# Antibody mutations against a Streptomyces PRC-barrel protein

The site on this target, a PRC-barrel domain containing protein from Streptomyces, posed a problem of mixed chemistry. Acidic and basic side chains lay among aromatic rings and glycine-containing loops, so a charge that suited one residue could repel its neighbour.

Target sequence: MSTDEPATPWQPQIGETVRDTVGKRVGRVVDRTYGRYWLRPLGGGIEWDVPAADLLPVTAADLLSTAVAEANERSSNGAAT

Starting antibody Fv: VH: QVQLVQSGAEVKKPGSSVKVSCKASGGTYRLNVFSWVRQAPGQGLEWMGWIDLTDGTTNYAQKFQGRVIITADESSNTAYMELNSLKSEDTAVYYCAKFVFRVRFYSGGVVVREEYIWGQGTMVTVSS VL: DIVLTQTPLSLPVSLGDQASISCRSSQSVDENNENYKIHWYLQKPGQSPKLLIYKVSNLASGVPDRFSGSGSGTDFTLKISRVEAEDLGVYFCSQQDYSDTITFGAGTKLELK

Backbone model:
Amino acid sequence: MSTDEPATPWQPQIGETVRDTVGKRVGRVVDRTYGRYWLRPLGGGIEWDVPAADLLPVTAADLLSTAVAEANERSSNGAAT
Amino acid sequence: QVQLVQSGAEVKKPGSSVKVSCKASGGTYRLNVFSWVRQAPGQGLEWMGWIDLTDGTTNYAQKFQGRVIITADESSNTAYMELNSLKSEDTAVYYCAKFVFRVRFYSGGVVVREEYIWGQGTMVTVSS
Amino acid sequence: DIVLTQTPLSLPVSLGDQASISCRSSQSVDENNENYKIHWYLQKPGQSPKLLIYKVSNLASGVPDRFSGSGSGTDFTLKISRVEAEDLGVYFCSQQDYSDTITFGAGTKLELK
Repeated sequence: MSTDEPATPWQPQIGETVRDTVGKRVGRVVDRTYGRYWLRPLGGGIEWDVPAADLLPVTAADLLSTAVAEANERSSNGAAT
Repeated sequence: QVQLVQSGAEVKKPGSSVKVSCKASGGTYRLNVFSWVRQAPGQGLEWMGWIDLTDGTTNYAQKFQGRVIITADESSNTAYMELNSLKSEDTAVYYCAKFVFRVRFYSGGVVVREEYIWGQGTMVTVSS
Repeated sequence: DIVLTQTPLSLPVSLGDQASISCRSSQSVDENNENYKIHWYLQKPGQSPKLLIYKVSNLASGVPDRFSGSGSGTDFTLKISRVEAEDLGVYFCSQQDYSDTITFGAGTKLELK
């Protein structure tokens, strides 16, 4: 009968892949400190921090686009040069 | 490379207040948090609180709640710690520190990090 | 507040010895047991503390690889494989919990026999 209870608000979790809506990229959450989340690019590289307000859950399209971009970046940094 | 430079040593009487400053030289990324830690002579380290210079948010250790006021001037990248109602047991070296780990990427794949860093310390002596 | 208990409080060594310092927390410092914010500092006389190891096992920049850190749950260890004169001083562990509250261990003095 009580189907209107509010859902628990989504919060990023350590290990979760999330979307940085301002930086327009996805990353895996590796740390949370001082109200900010540290994200790691899925292909590795330099971590960056994002306020909680700028994070959203990922879509399948986000994951595919990011994986392709990071695979291309690894090829350029490693194999090509 | 960030350096934290603190104001000079102070001698205070019981019941008075002290205000210590800490200026960061060099820029930081968007997350700009300063912690204050004290060390009584021959004793361990005691965290007092931090301030985020970006929005003025503070977090105080429960022991110091109500006696410590941490403020900042973002434009000069300076944090301040004021401790009120001083007692002889407040005699200590007061450090500012940045306990924020940041990673920057520069050309050629070199990673430059802001290390966890400490100021030089400010001796505050409380005596009658 | 989370209490960090360091043992021993004093560790006399000869140069070239291995050294091992323990830091135990009164409760887990990480909700998921995956991201422990346990750090180690060395403080030499008259100096500010200097970071050696962050997040349990990561060497800070410029720290020689004779230093290592390990641990999980509530039990963390710093090891020095061969003590050198520059390693003498007081070692502190620290933690930063979920609420961004920070505490320190009481320190371990590494000193010559």

Every structure here was computed, and every gain, loss or tie was an estimate rather than a measurement. Residues are numbered sequentially along each chain, not by an antibody scheme. A script chose the mutations and applied them to the running best, initially the starting design.

## Heavy Y29L, light Q96E and light D100I

The first candidate changed Tyr29 in CDR-H1 and Gln96 and Asp100 in CDR-L3. The starting design had no reliable pose, so their contacts were unknown. In silico, the variant's affinity declined relative to the running best. It could not be placed reliably either, leaving no structural explanation.

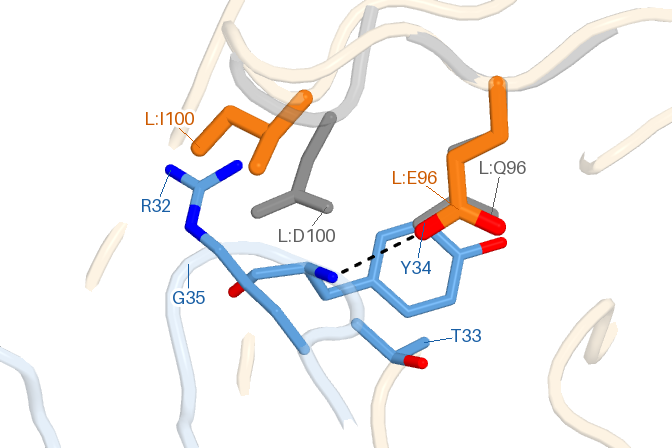
Light D100I and Q96E near target Arg32, Thr33, Tyr34 and Gly35, with old side chains in gray (overlaid on the new pose), new ones in orange and the target in blue. Throughout, dashed lines are the polar contacts of just the one model drawn; the discussion ignores those that don't recur across predictions.

## Heavy R30L and heavy F101T

Arg30 in CDR-H1 lost its charge and Phe101 in CDR-H3 its ring; neither had known contacts. The pair's predicted binding vs. the running best: about equivalent. The pose remained uncertain, and the starting design was kept.

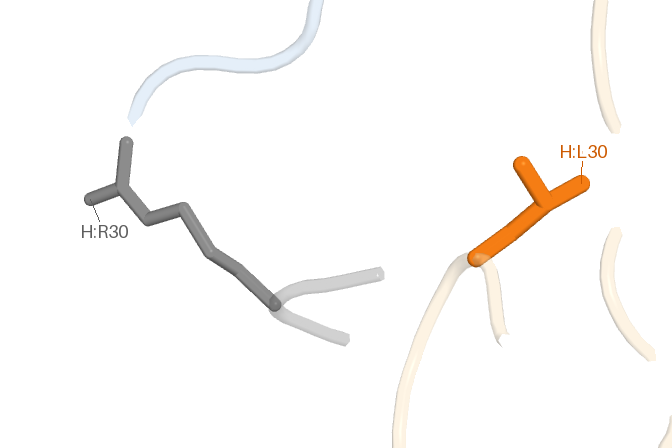
Heavy R30L, with no target residue near enough to draw.

## Heavy L31R, heavy T54I and light K37H

These mutations fell in CDR-H1, CDR-H2 and CDR-L1, again at positions without known contacts. The variant looked like a better binder in the model and became the running best.

A pose now emerged, in which light His37 hydrogen-bonded to target Asp31 and packed against target Thr33. Heavy Arg31 and Ile54 made no consistent contact. Histidine's compact polar ring may have suited that spot, although no mutation was tested alone.

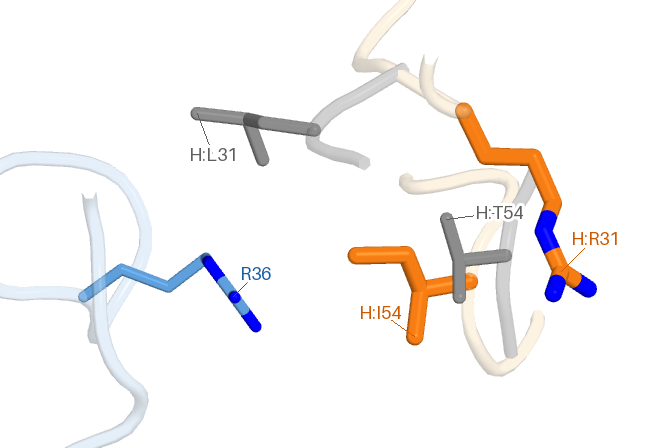
Heavy L31R and T54I near target Arg36.

## Heavy W50M and heavy R104N

Trp50 in CDR-H2 rested against target Tyr34, while Arg104 in CDR-H3 grazed target Gly45, Ile46 and Glu47. Carrying both mutations, the binder was predicted to form a much weaker interaction than the running best. No dependable pose remained. Losing the broad indole surface, or the positive charge near target Glu47, could have been responsible.

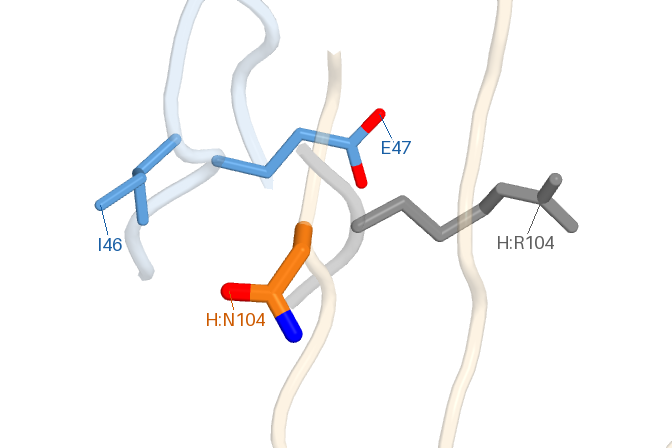
Heavy R104N beside target Ile46 and Glu47.

## Heavy W50F and light D100L

Both original residues packed against target Tyr34, and light Asp100 also hydrogen-bonded to its backbone. Computed affinity fell far below that of the running best, and the pose became uncertain. Phenylalanine offered a smaller ring than tryptophan, and leucine could not accept a hydrogen bond, so the hold on the tyrosine may have loosened in both chains.

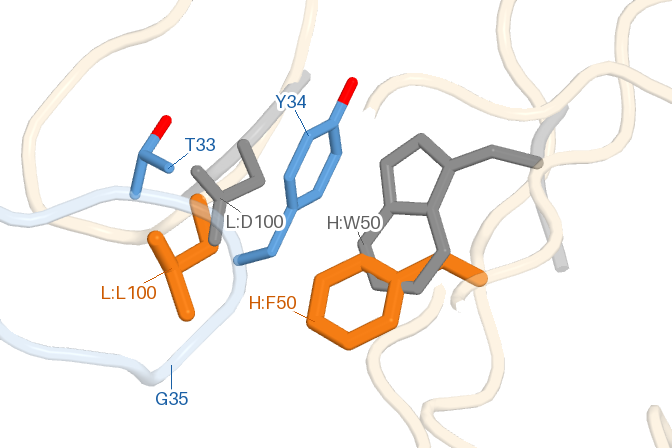
Light D100L and heavy W50F around target Thr33, Tyr34 and Gly35.

## Heavy W50I, heavy V100M and light N35M

Heavy Trp50 lay against target Tyr34, which Val100 in CDR-H3 only brushed. Asn35 in CDR-L1 hydrogen-bonded to target Asp31. This candidate's predicted binding vs. the running best: much weaker. Its placement was unreliable, but the changes removed an aromatic face and an amide hydrogen-bond donor, either of which could have mattered.

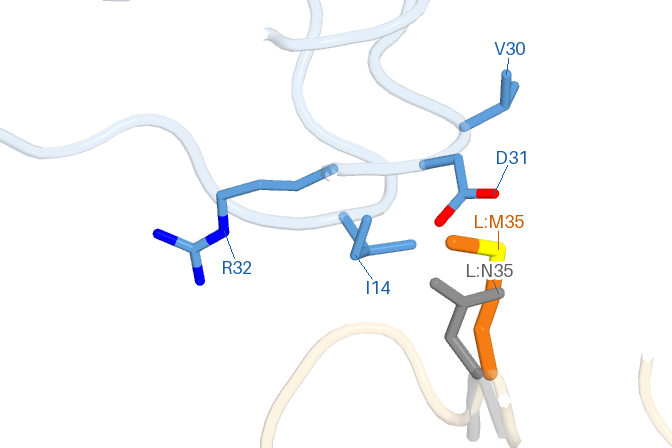
Light N35M, overlaid on the earlier pose, near target Ile14, Val30, Asp31 and Arg32.

## Heavy F105D and light N35Y

Phe105 in CDR-H3 had only glancing contact with target Gly45, whereas light Asn35 had its bond to target Asp31. The variant looked like a worse binder in the model and had no trustworthy pose. Tyrosine probably could not put a donor where the short amide had, and the new aspartate may have been unwelcome near a loop bearing target Glu47.

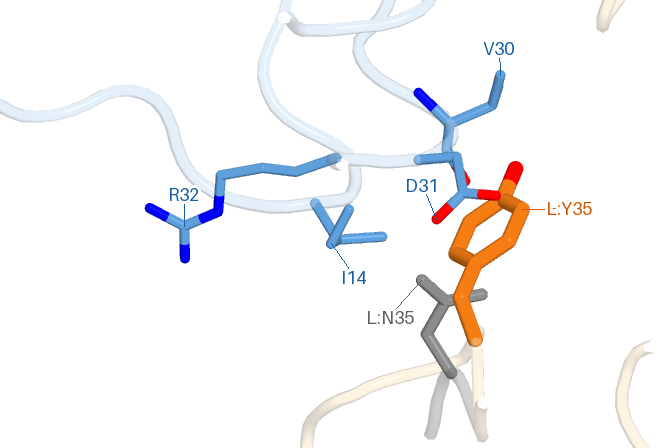
Light N35Y, overlaid on the earlier pose, near target Ile14, Val30, Asp31 and Arg32.

## Heavy F105L and heavy Y106R

Phe105 skimmed target Gly45, and its CDR-H3 neighbour Tyr106 both hydrogen-bonded to and packed against target Arg40. Carrying these mutations, the binder was expected to interact far more weakly than the running best. The model gave no firm pose. Replacing an arginine's aromatic partner with another arginine plausibly turned attraction into repulsion.

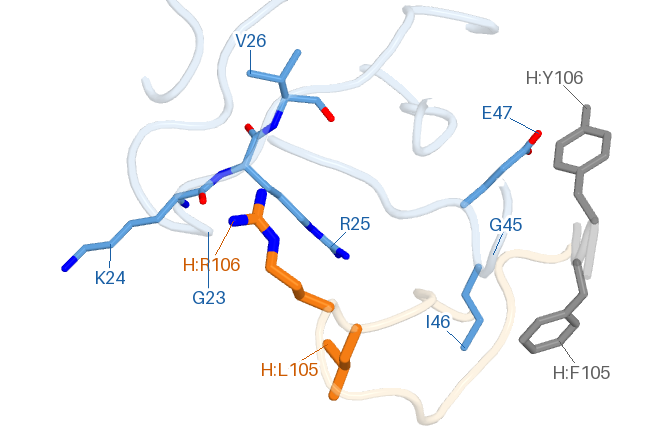
Heavy Y106R and F105L, overlaid on the earlier pose, near target Lys24, Arg25, Gly45 and Glu47.

## Heavy V33S, light E31D and light Q96Y

Heavy Val33 in CDR-H1 and light Gln96 both packed against target Tyr34, the glutamine also hydrogen-bonding to it. Glu31 in CDR-L1 had no lasting contact. In silico, affinity dropped steeply relative to the running best, and the pose was unresolved. Serine offered less nonpolar surface, while a bulky ring in place of glutamine may have crowded the target's tyrosine.

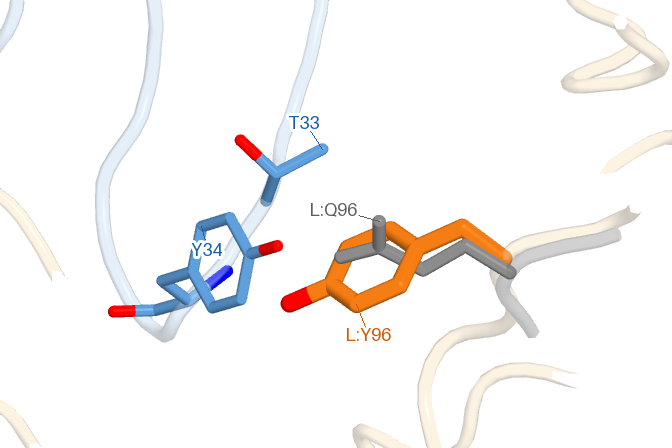
Light Q96Y, overlaid on the earlier pose, beside target Thr33 and Tyr34.

## Heavy F99M, heavy F105I and light N35E

The backbone of Phe99 in CDR-H3 hydrogen-bonded to target Tyr34, heavy Phe105 grazed target Gly45, and light Asn35 bonded to target Asp31. Predicted binding vs. the running best: far weaker, with no credible pose. Glutamate would have set one carboxylate against another at target Asp31, a likely penalty, though two rings were lost as well.

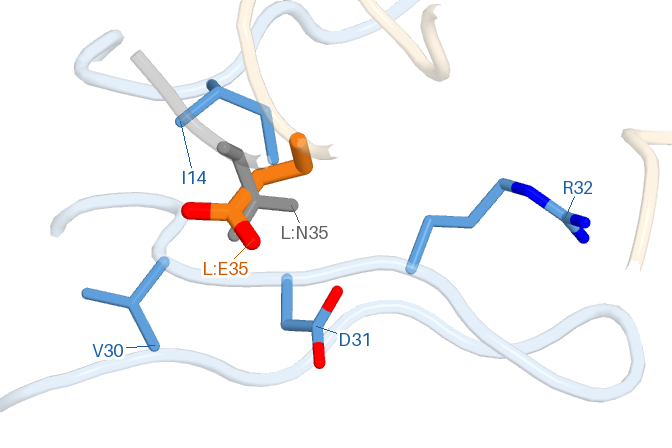
Light N35E near target Ile14, Val30, Asp31 and Arg32.

## Heavy W50D, heavy I54L and heavy F99Y

Trp50 and Phe99 both engaged target Tyr34, through packing and a backbone hydrogen bond respectively. Ile54 had no regular partner. The modelled variant looked like a poorer binder than the running best and could not be positioned with confidence. A small charged aspartate was probably a poor substitute for the indole, but the contacts did not explain why the decline was milder than for earlier candidates lacking Trp50.

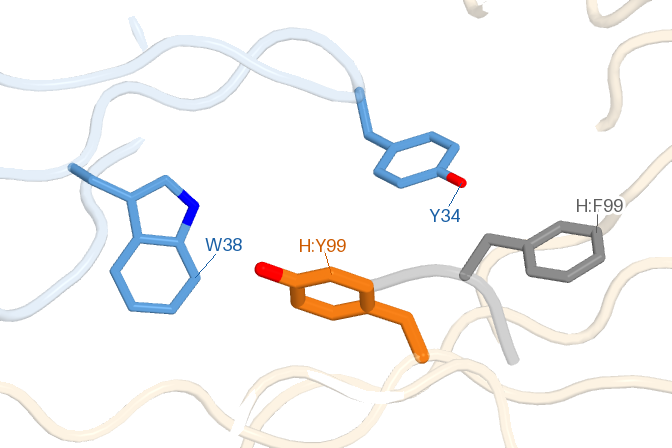
Heavy F99Y, overlaid on the earlier pose, near target Tyr34 and Trp38.

## Heavy W50M and light I102V

Heavy Trp50 packed against target Tyr34, which Ile102 in CDR-L3 touched lightly. Carrying this pair, the binder formed a much weaker predicted interaction than the running best, without a settled pose. The light mutation merely trimmed a marginal contact, making the lost tryptophan the likelier cause.

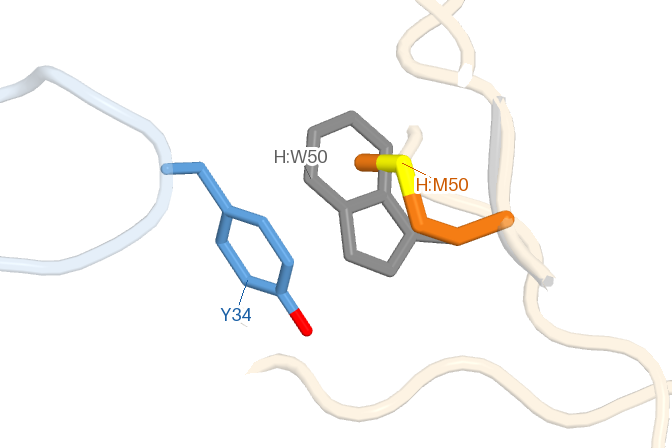
Heavy W50M, overlaid on the earlier pose, beside target Tyr34.

## Heavy F101R and heavy V103S

In CDR-H3, Phe101 brushed target Asp31 and Trp38, while Val103 lay against target Trp38 and Glu47. In silico, the variant's affinity improved over the running best, and both mutations were carried forward.

Arg101 formed salt bridges with target Asp31 and Glu47 and packed against target Trp38. Ser103 hydrogen-bonded to target Glu47, including backbone to backbone. Polar side chains apparently suited this acidic patch better than hydrophobic ones. Elsewhere, heavy Phe99 exchanged its backbone bond to target Tyr34 for packing, and heavy Glu114 came near the like charge of target Asp31.

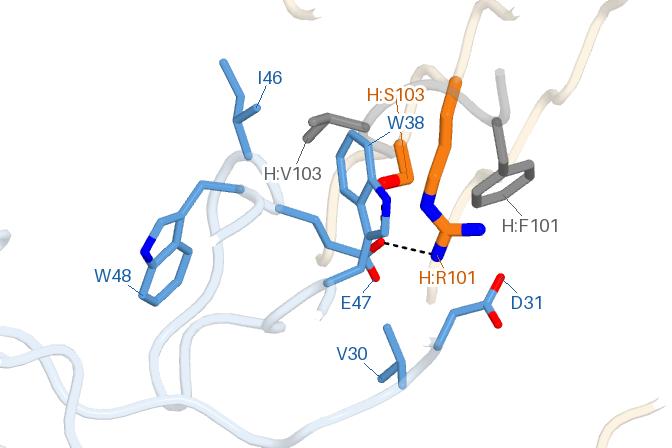
Heavy V103S and F101R among target Asp31, Trp38 and Glu47.

## Heavy V110T, light D97G and light D100T

Val110 in CDR-H3 packed against target Arg40, and Asp97 in CDR-L3 grazed target Arg32. Light Asp100 now formed a salt bridge with that same Arg32, bonded to the target backbone at Tyr34 and Gly35, and leaned on Tyr34. Computed binding vs. the running best: much weaker. No reliable pose survived, perhaps because both carboxylates near target Arg32 had gone.

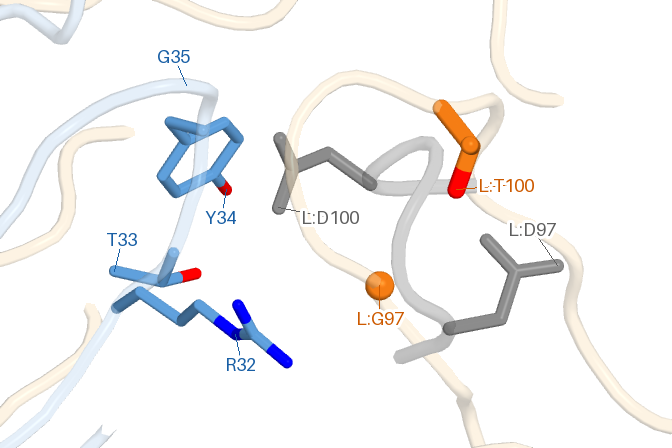
Light D100T and D97G near target Arg32, Thr33, Tyr34 and Gly35.

## Heavy W50Y, heavy R101Y and heavy V110E

Trp50 rested on target Tyr34 and Val110 on target Arg40, while Arg101 bridged target Asp31 and Glu47 and lay against Trp38. The variant looked like a far worse binder in the prediction, and its pose was uncertain. Tyrosine could not replace the arginine's salt bridges, although the smaller ring at heavy 50 or the added acid may also have contributed.

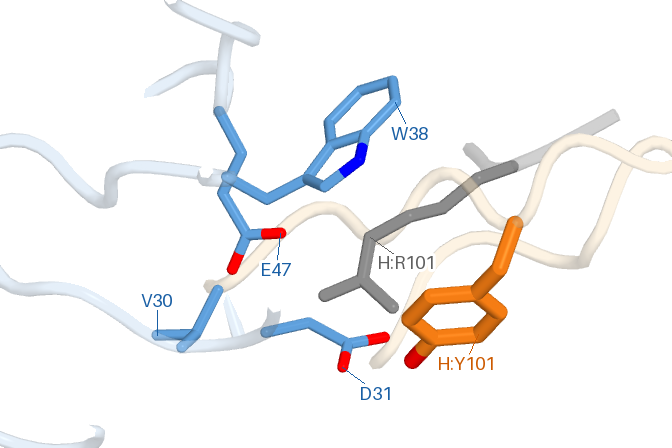
Heavy R101Y near target Val30, Asp31, Trp38 and Glu47.

## Heavy D52N and light Y98F

Asp52 in CDR-H2 made slight contact with target Arg36, and Tyr98 in CDR-L3 hydrogen-bonded through its backbone to target Arg32. Carrying both mutations, the binder formed a far stronger predicted interaction and became the running best.

Heavy Asn52 hydrogen-bonded to the backbone of target Tyr34, and light Phe98 kept the existing backbone bond. Heavy Ile54 gained packing and heavy Asp55 a salt bridge with target Arg36, while heavy Phe99 reached target Thr33. An amide can donate a hydrogen bond where a carboxylate cannot, which may have helped seat CDR-H2, but the two mutations were never separated.

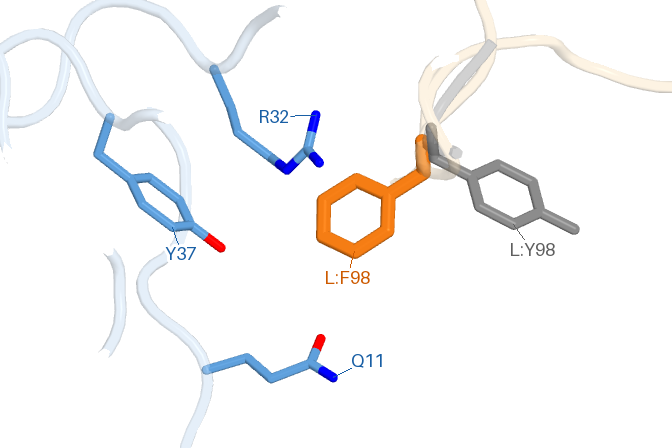
Light Y98F near target Gln11, Arg32 and Tyr37.

## Heavy S35G, heavy Y116H and light H37N

Ser35 in CDR-H1 and Tyr116 in CDR-H3 each brushed target Tyr34, and light His37 hydrogen-bonded to target Asp31. In silico, affinity declined sharply relative to the running best.

Neither new heavy residue held a contact, and light Asn37 only skimmed target Asp31, Arg32 and Thr33, possibly being too short to keep the bond. Heavy Ser103 also lost its bond to the backbone of target Glu47. New packing on target Gly44 and Ile14 apparently did not compensate.

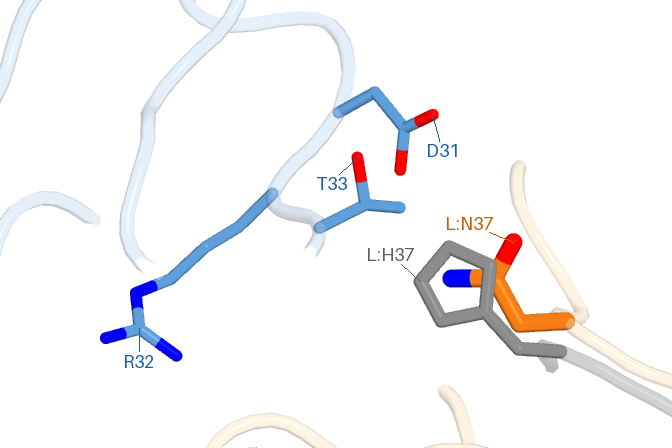
Light H37N beside target Asp31, Arg32 and Thr33.

## Heavy F99M and light N35F

Heavy Phe99 packed against target Thr33 and Tyr34, and light Asn35 hydrogen-bonded to target Asp31. Predicted binding vs. the running best: far weaker.

Heavy Met99 retained only the tyrosine contact. Light Phe35 packed against target Ile14, Asp31 and Arg32 without the hydrogen bond, and heavy Ser103 lost its packing and backbone bond at target Glu47. Covering a carboxylate with a nonpolar ring probably cost more than the added packing returned.

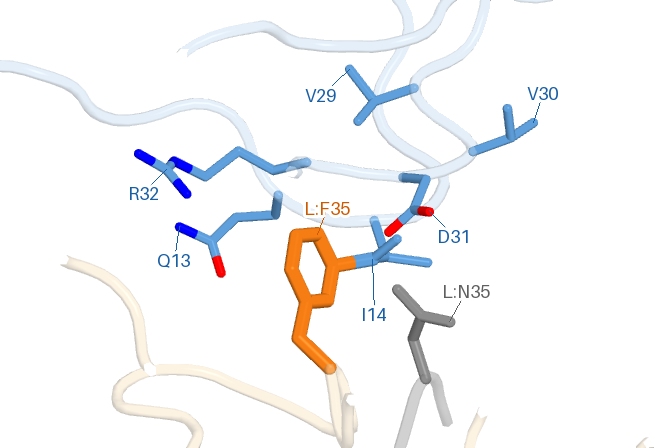
Light N35F among target Ile14, Val30, Asp31 and Arg32.

## The resulting design

The overall best carried heavy L31R, D52N, T54I, F101R and V103S with light K37H and Y98F. It was predicted to bind far better than the start, with moderate confidence in its interface.

Final sequence: VH: QVQLVQSGAEVKKPGSSVKVSCKASGGTYRRNVFSWVRQAPGQGLEWMGWINLIDGTTNYAQKFQGRVIITADESSNTAYMELNSLKSEDTAVYYCAKFVRRSRFYSGGVVVREEYIWGQGTMVTVSS VL: DIVLTQTPLSLPVSLGDQASISCRSSQSVDENNENYHIHWYLQKPGQSPKLLIYKVSNLASGVPDRFSGSGSGTDFTLKISRVEAEDLGVYFCSQQDFSDTITFGAGTKLELK

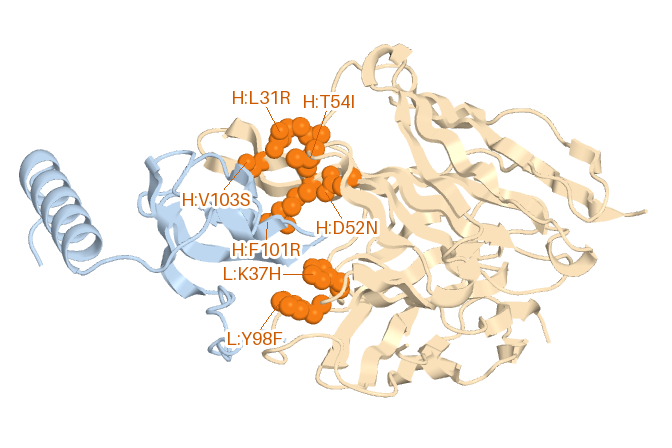
The whole complex, with the target in pale blue, the binder in pale orange and mutated side chains as orange spheres.

## What the target wanted from a binder

The predictions favored enclosing target Tyr34 with aromatic and nonpolar residues at heavy Trp50, Phe99 and Val33, backed by hydrogen bonds from heavy Asn52 and light Gln96 and Asp100.

Target Asp31 and Glu47 called for positive charge and well-placed donors. Heavy Arg101 bridged both, light Asn35, His37 and Lys55 engaged Asp31, and heavy Ser103 held Glu47. The target's arginines paired with acids: light Asp100 with Arg32, and heavy Asp55 with Arg36. Heavy Arg31 reached target Asp49, though it also sat close to the like charge of Arg36.

Since mutations always came in groups, individual roles remained inferences. With that caveat, the predictions favored keeping heavy Trp50, for which even other aromatics fared poorly, and avoiding bulky, nonpolar or acidic replacements for light Asn35. They also argued against removing the charge from heavy Arg101 or light Asp100, or trading the hydrogen bonds at target Asp31 for extra packing.